Biochemist: The target is a three-helix bundle dimerization domain-containing protein from Rhodococcus, possibly just one domain of it: MTDNVPITARVPRRPPGEDEMLQIELVVARLVACFPAVASTDIDIAVRTAEKRFADAKIRAFVPLLIERAARRDLGDGFHAPRTERA

The starting binder is a nanobody, numbered sequentially along its chain: QVQLVESGGGLVQAGGTLKLSCAASGSGFIIVAMAWYRQAPGKQRELVASIFITGRIRYADSVKGRFTISKDNAENTLYLRMNSLKPEDTAVYYCKASVLLDGGLYEYWGQGTQVTVSS

How does it sit?

Structural biologist: Mostly against one target helix. CDR1 and CDR2 cover target residues from M21 to A33, with binder T54 hydrogen-bonding to target E25. CDR3 touches that helix and the target's N-terminal stretch. Every structure and outcome here is a computer prediction, with nothing measured.

Biochemist: The first trial changes I to V at position 30 and E to D at 107. CDR1's I30 touches target A29, V32 and A33, while CDR3's E107 grazes V5, R10 and V11. Is complex formation favoured?

Structural biologist: Disfavoured, in the prediction. Both side chains get shorter, but no reliable arrangement emerges to show which matters.

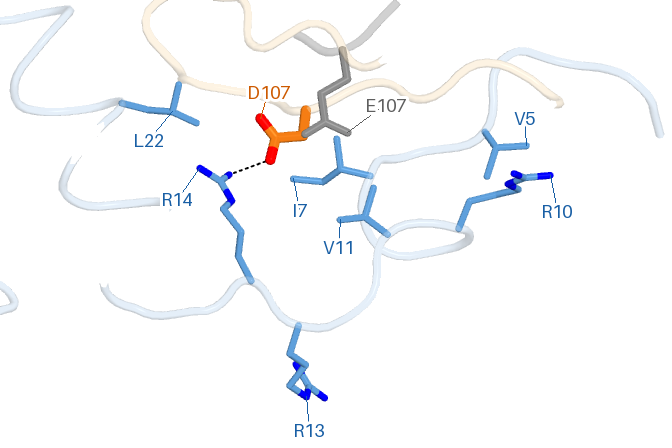
E to D at 107 near target V5, R10 and V11, with the old side chain gray, the new orange and target residues blue. Throughout, dashed lines are the polar contacts of just the one model drawn; the text follows the consensus of the predictions, so the two can differ.

Biochemist: Take I to L at 53 and L to M at 100. CDR2's I53 touches target E25, V28 and A29, and CDR3's L100 touches A29 and R30. Would that hurt binding?

Structural biologist: No, it should help, so this becomes the parent, the best design so far, on which further mutations are made. L53 gains a backbone hydrogen bond to E25, and M100 also reaches L26. The binder shifts: its I30 lets go, L47 meets target P15, and S50 hydrogen-bonds to target E18. The new shapes may fit the helix better, though neither is tested alone.

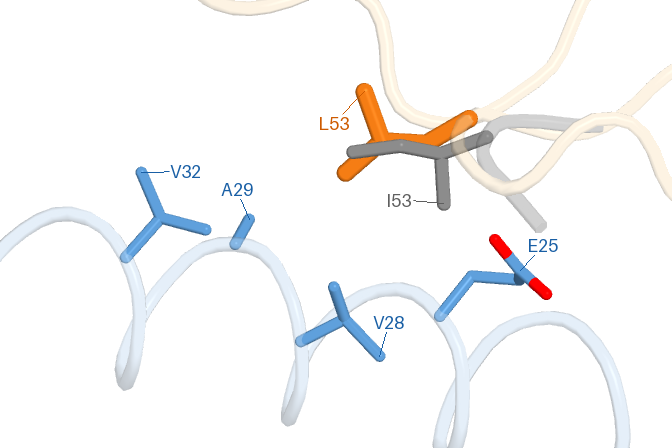
I to L at 53 beside target E25, V28 and A29.

Biochemist: What happens with E to Q at 107, which now forms a salt bridge with target R14?

Structural biologist: Binding probably deteriorates sharply. Q107 finds no lasting partner, and the binder moves, losing its L47 and S50 contacts. Glutamine is similar in size but neutral, so the charge seems to anchor this edge.

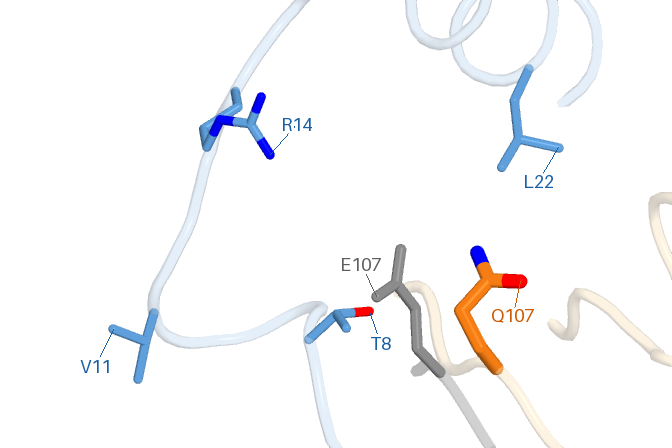
E to Q at 107 near target R14.

Biochemist: Consider V to Y at 32 and F to V at 52. Both touch target L22 and E25; V32 also meets L26, and F52 meets M21. Is the complex favoured?

Structural biologist: It is predicted to be strongly disfavoured, with no dependable placement. Tyrosine might crowd the helix, or valine might leave a gap.

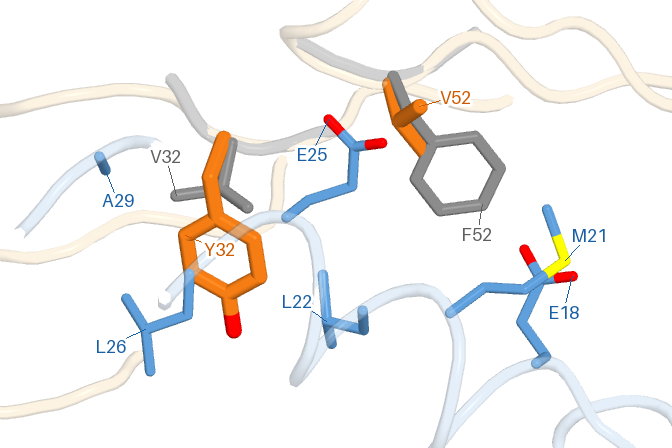
V to Y at 32 and F to V at 52, overlaid on the parent's pose near target M21, L22 and E25.

Biochemist: In CDR3, K96 lies near the like-charged target R14, and S98 touches L22. Would K to E at 96 with S to G at 98 hurt?

Structural biologist: Yes, it's predicted to. E96 forms a salt bridge with target R13, but G98 loses contact, and the shifted binder gives up its links to P15 and E18. One new charge pair apparently cannot repay those losses.

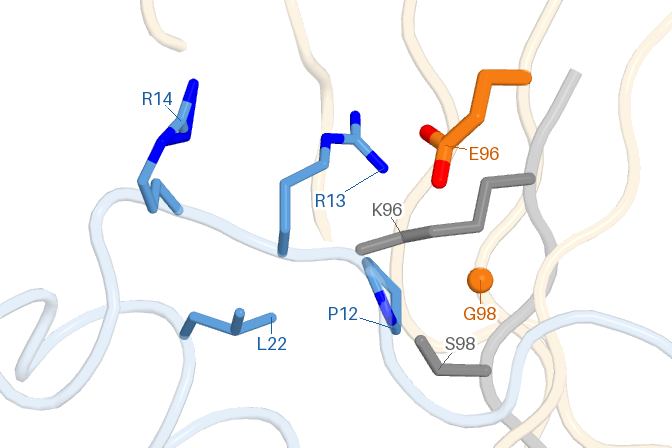
K to E at 96 and S to G at 98 near target R13, R14 and L22.

Biochemist: What about L to F at 53 with T to K at 54? Both hydrogen-bond to target E25 and touch V28, and L53 also meets A29.

Structural biologist: Binding probably falls steeply, and the model cannot settle the complex. Either larger side chain could overfill this spot, and lysine lacks threonine's hydroxyl.

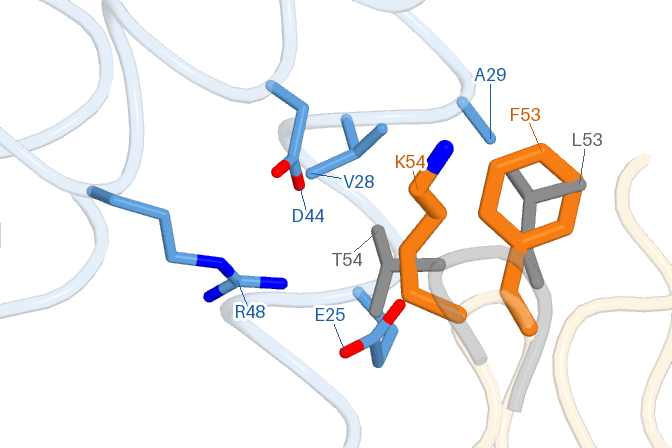
L to F at 53 and T to K at 54 near target E25, V28 and A29.

Biochemist: Is formation favoured by F to L at 52 alone, where the ring lies against target M21, L22 and E25?

Structural biologist: Strongly disfavoured, the model says, and it offers no trustworthy geometry. Leucine is still hydrophobic, so the ring's breadth or flatness seems important. Losing it could also explain the earlier trial with valine here.

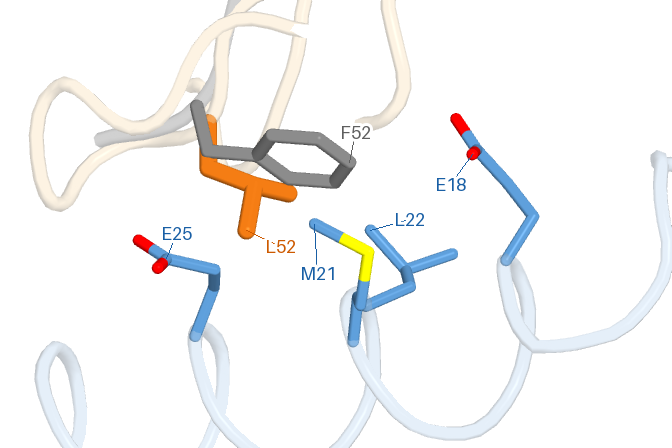
F to L at 52, overlaid on the parent's pose beside target M21, L22 and E25.

Biochemist: Would K to R at 96, next to target R14, hurt?

Structural biologist: No, it's expected to help, and this is the new parent. R96 still sits near a like charge, so the contacts don't explain the gain.

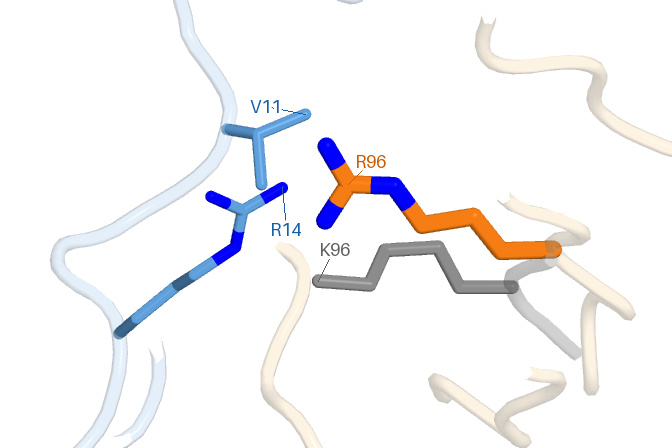
K to R at 96 near target V11 and R14.

Biochemist: Now T to A at 54 and R to F at 56, in CDR2. T54 hydrogen-bonds to target E25 and touches V28 and D44. R56 forms salt bridges with E25 and E51, near R48. What happens?

Structural biologist: Binding probably weakens. The binder docks differently, with A54 against target T41, D44 and I45, and F56 against I45 and R48. Removing two polar partners of E25 plausibly releases the earlier grip.

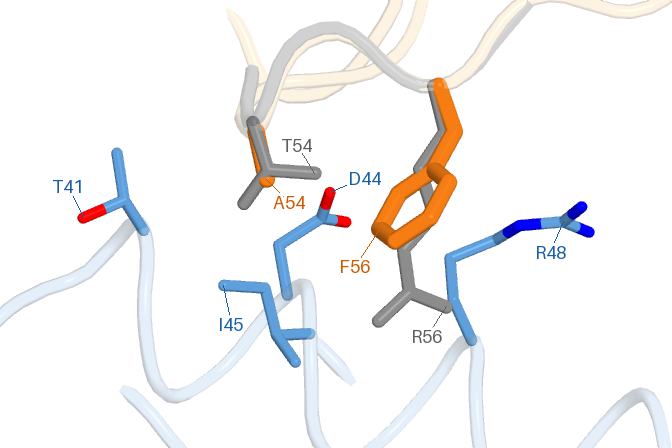
T to A at 54 and R to F at 56, with the parent overlaid on the new pose near target D44, I45 and R48.

Biochemist: Does R to Y at 96, again beside target R14, favour the complex?

Structural biologist: It is heavily disfavoured in the prediction, leaving no credible docking. Relieving the apparent repulsion is evidently not enough; a long, basic side chain may suit the binder's own structure here.

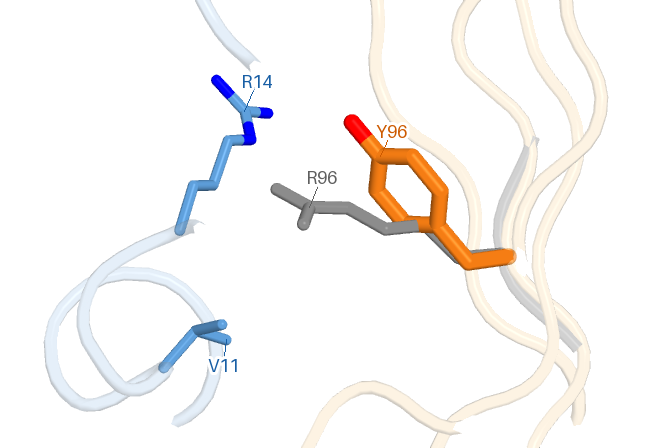
R to Y at 96, overlaid on the parent's pose near target R14.

Biochemist: Would V to I at 32 hurt? The valine rests against target L22, E25 and L26.

Structural biologist: No, likely no real effect. Isoleucine keeps those neighbours, although binder M100 loses target R30. An extra methylene seems to fit without adding much.

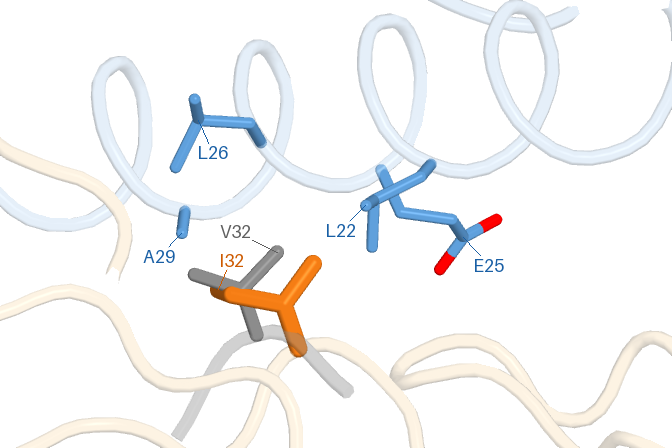
V to I at 32 beside target L22, E25 and L26.

Biochemist: What follows from L to I at 53 with R to S at 56? L53 contacts target E25, V28 and A29, and R56 pairs with E25 and E51.

Structural biologist: Binding probably drops a long way. In a different orientation, I53 only brushes target V28 and V32, while S56 hydrogen-bonds to D44. The lost salt bridges are a plausible cause, but reverting 53 may contribute.

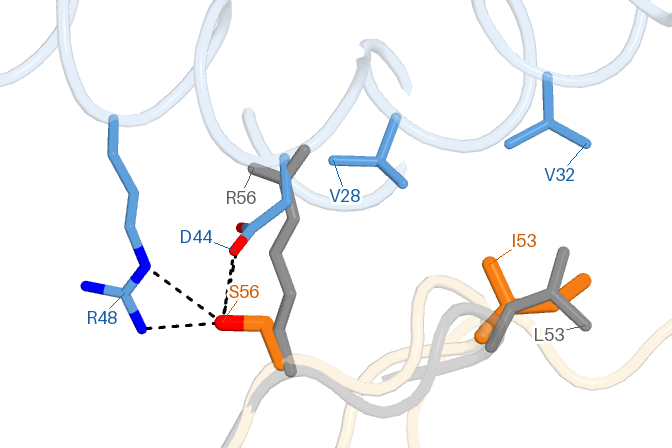
L to I at 53 and R to S at 56, with the parent overlaid on the new pose near target V28, V32 and D44.

Biochemist: Next, R to L at 58 and L to T at 105. CDR2's R58 forms a salt bridge with target E18, hydrogen-bonds to P16's backbone and touches M21. CDR3's L105 touches L22 and L26. Favoured or disfavoured?

Structural biologist: Neither; predicted formation is about unchanged. L58 lies against E18 and M21, and T105 keeps only L26. Binder Y37, L47 and S50 make new contacts with E18, perhaps compensating.

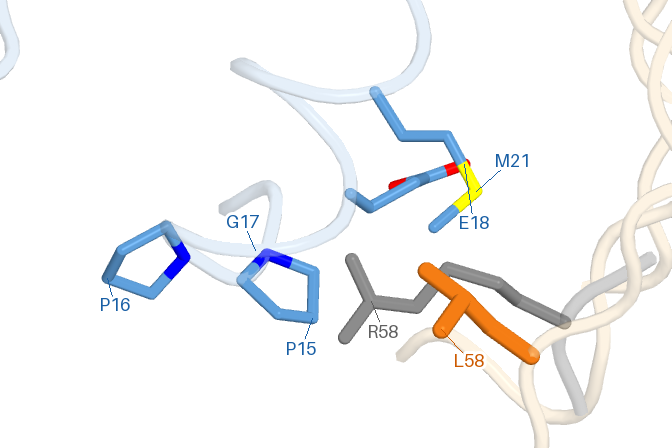
R to L at 58 near target P16, E18 and M21.

Biochemist: Would R to S at 56 with R to N at 58 hurt? R56 pairs with target E25 and E51, and R58 with E18.

Structural biologist: Yes, it's predicted to hurt badly, with no convincing complex. Since 58 has just tolerated losing its charge, suspicion falls on 56.

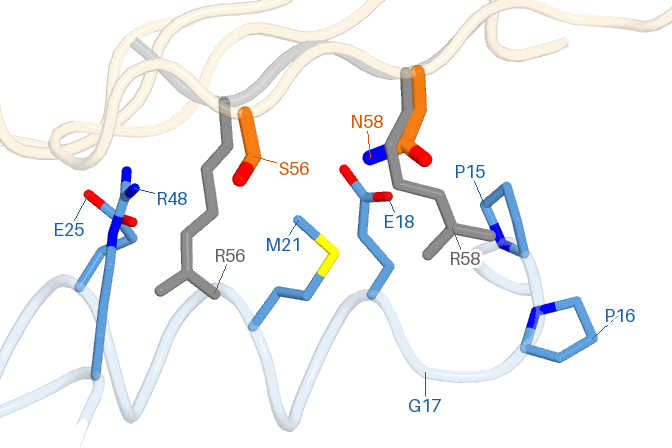
R to S at 56 and R to N at 58, overlaid on the parent's pose near target E18, M21 and E25.

Biochemist: And F to Y at 29 with R to N at 58? CDR1's F29 has no regular partner, while R58 contacts target P16, E18 and M21.

Structural biologist: Binding probably improves, making this the parent. N58 hydrogen-bonds to E18, so a neutral amide seems adequate there. Y29 stays off the target, and the credit cannot be divided between the two mutations.

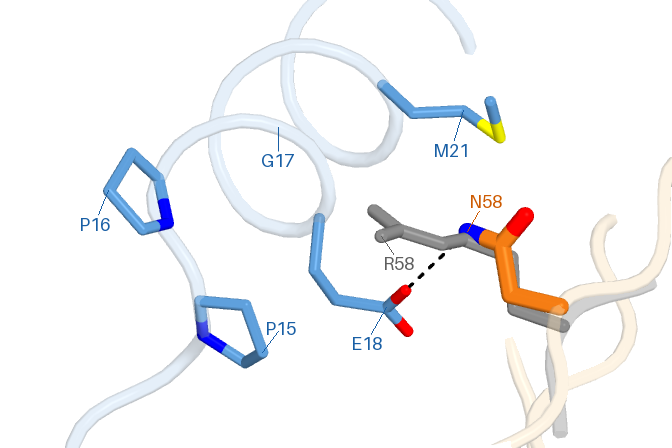
R to N at 58 near target P16, E18 and M21.

Biochemist: Is formation favoured by L to R at 101, a CDR3 residue with no consistent target contact?

Structural biologist: It is predicted to be essentially unaffected. Arginine finds no partner either, which is presumably why the charge matters little.

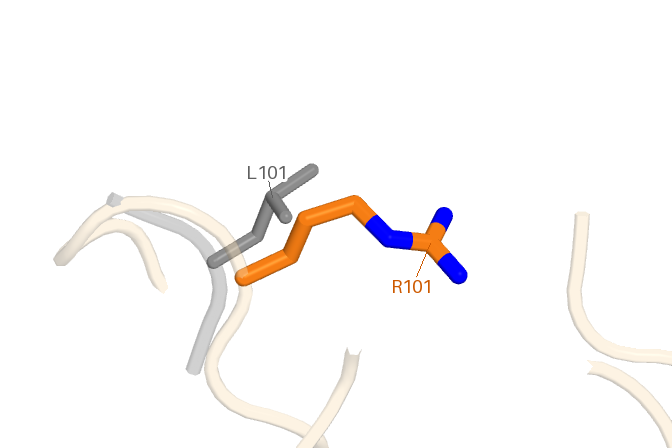
L to R at 101, with no target residue close enough to draw.

Biochemist: Would that same mutation hurt alongside A to S at 33, where CDR1 just grazes target L22?

Structural biologist: No, likely little effect. S33 also only grazes L22, and R101 stays clear. Binder S98 loses a hydrogen bond to target R14, apparently at little cost.

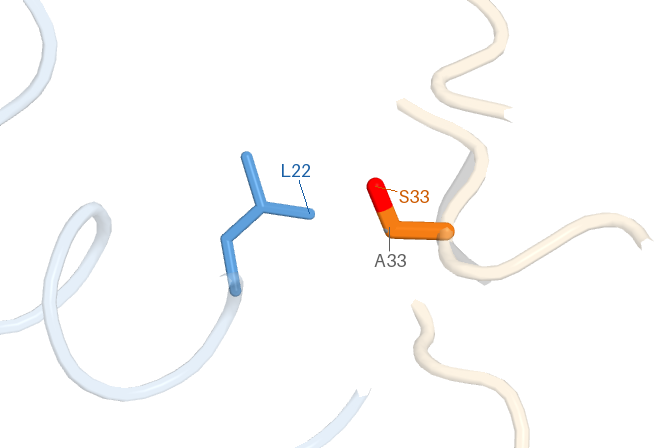
A to S at 33 near target L22.

Biochemist: What happens with I to F at 57, a CDR2 residue that stays clear of the target?

Structural biologist: Binding probably stays level. The ring makes no lasting contact either, so it may face away.

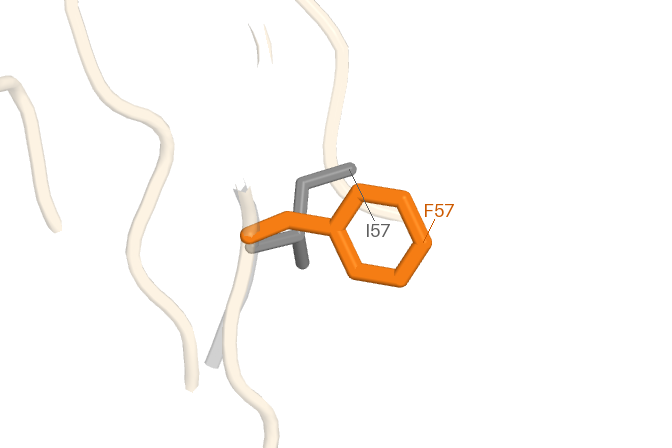
I to F at 57, with no target residue close enough to draw.

Biochemist: Which design comes out best overall?

Structural biologist: The one carrying F to Y at 29, I to L at 53, R to N at 58, K to R at 96 and L to M at 100. It is predicted to bind far better than the start, with a confidently modelled interface: QVQLVESGGGLVQAGGTLKLSCAASGSGYIIVAMAWYRQAPGKQRELVASIFLTGRINYADSVKGRFTISKDNAENTLYLRMNSLKPEDTAVYYCRASVMLDGGLYEYWGQGTQVTVSS

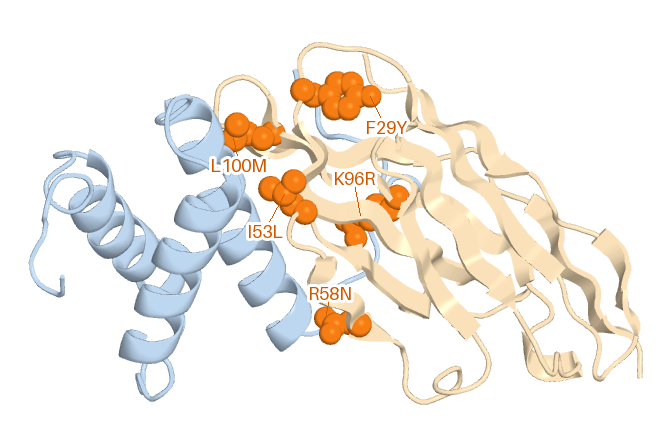
The final complex, with the target pale blue, the binder pale orange and side chains that differ from the start as orange spheres.

Biochemist: So what does this target want from a binder?

Structural biologist: The predictions favour hydrophobic cover along the target helix from M21 to R30: phenylalanine at binder position 52, valine or isoleucine at 32, and leucine at 53 together with methionine at 100. Around that, they favour polar partners for the target's charges, with T54 and R56 holding E25, R56 also reaching E51, and S50 and N58 meeting E18. At the target's loop, E107 pairs with R14, while framework Y37, R45 and W109 cover P12. Position 96 does best as arginine despite the nearby like charge, and 33, 57 and 101 tolerate the substitutions tried.

The clearest things to avoid, each isolated by a single mutation, are shrinking F52, neutralising E107 and putting tyrosine at 96. Replacing R56 or T54 also looks costly, though that evidence comes only from paired mutations.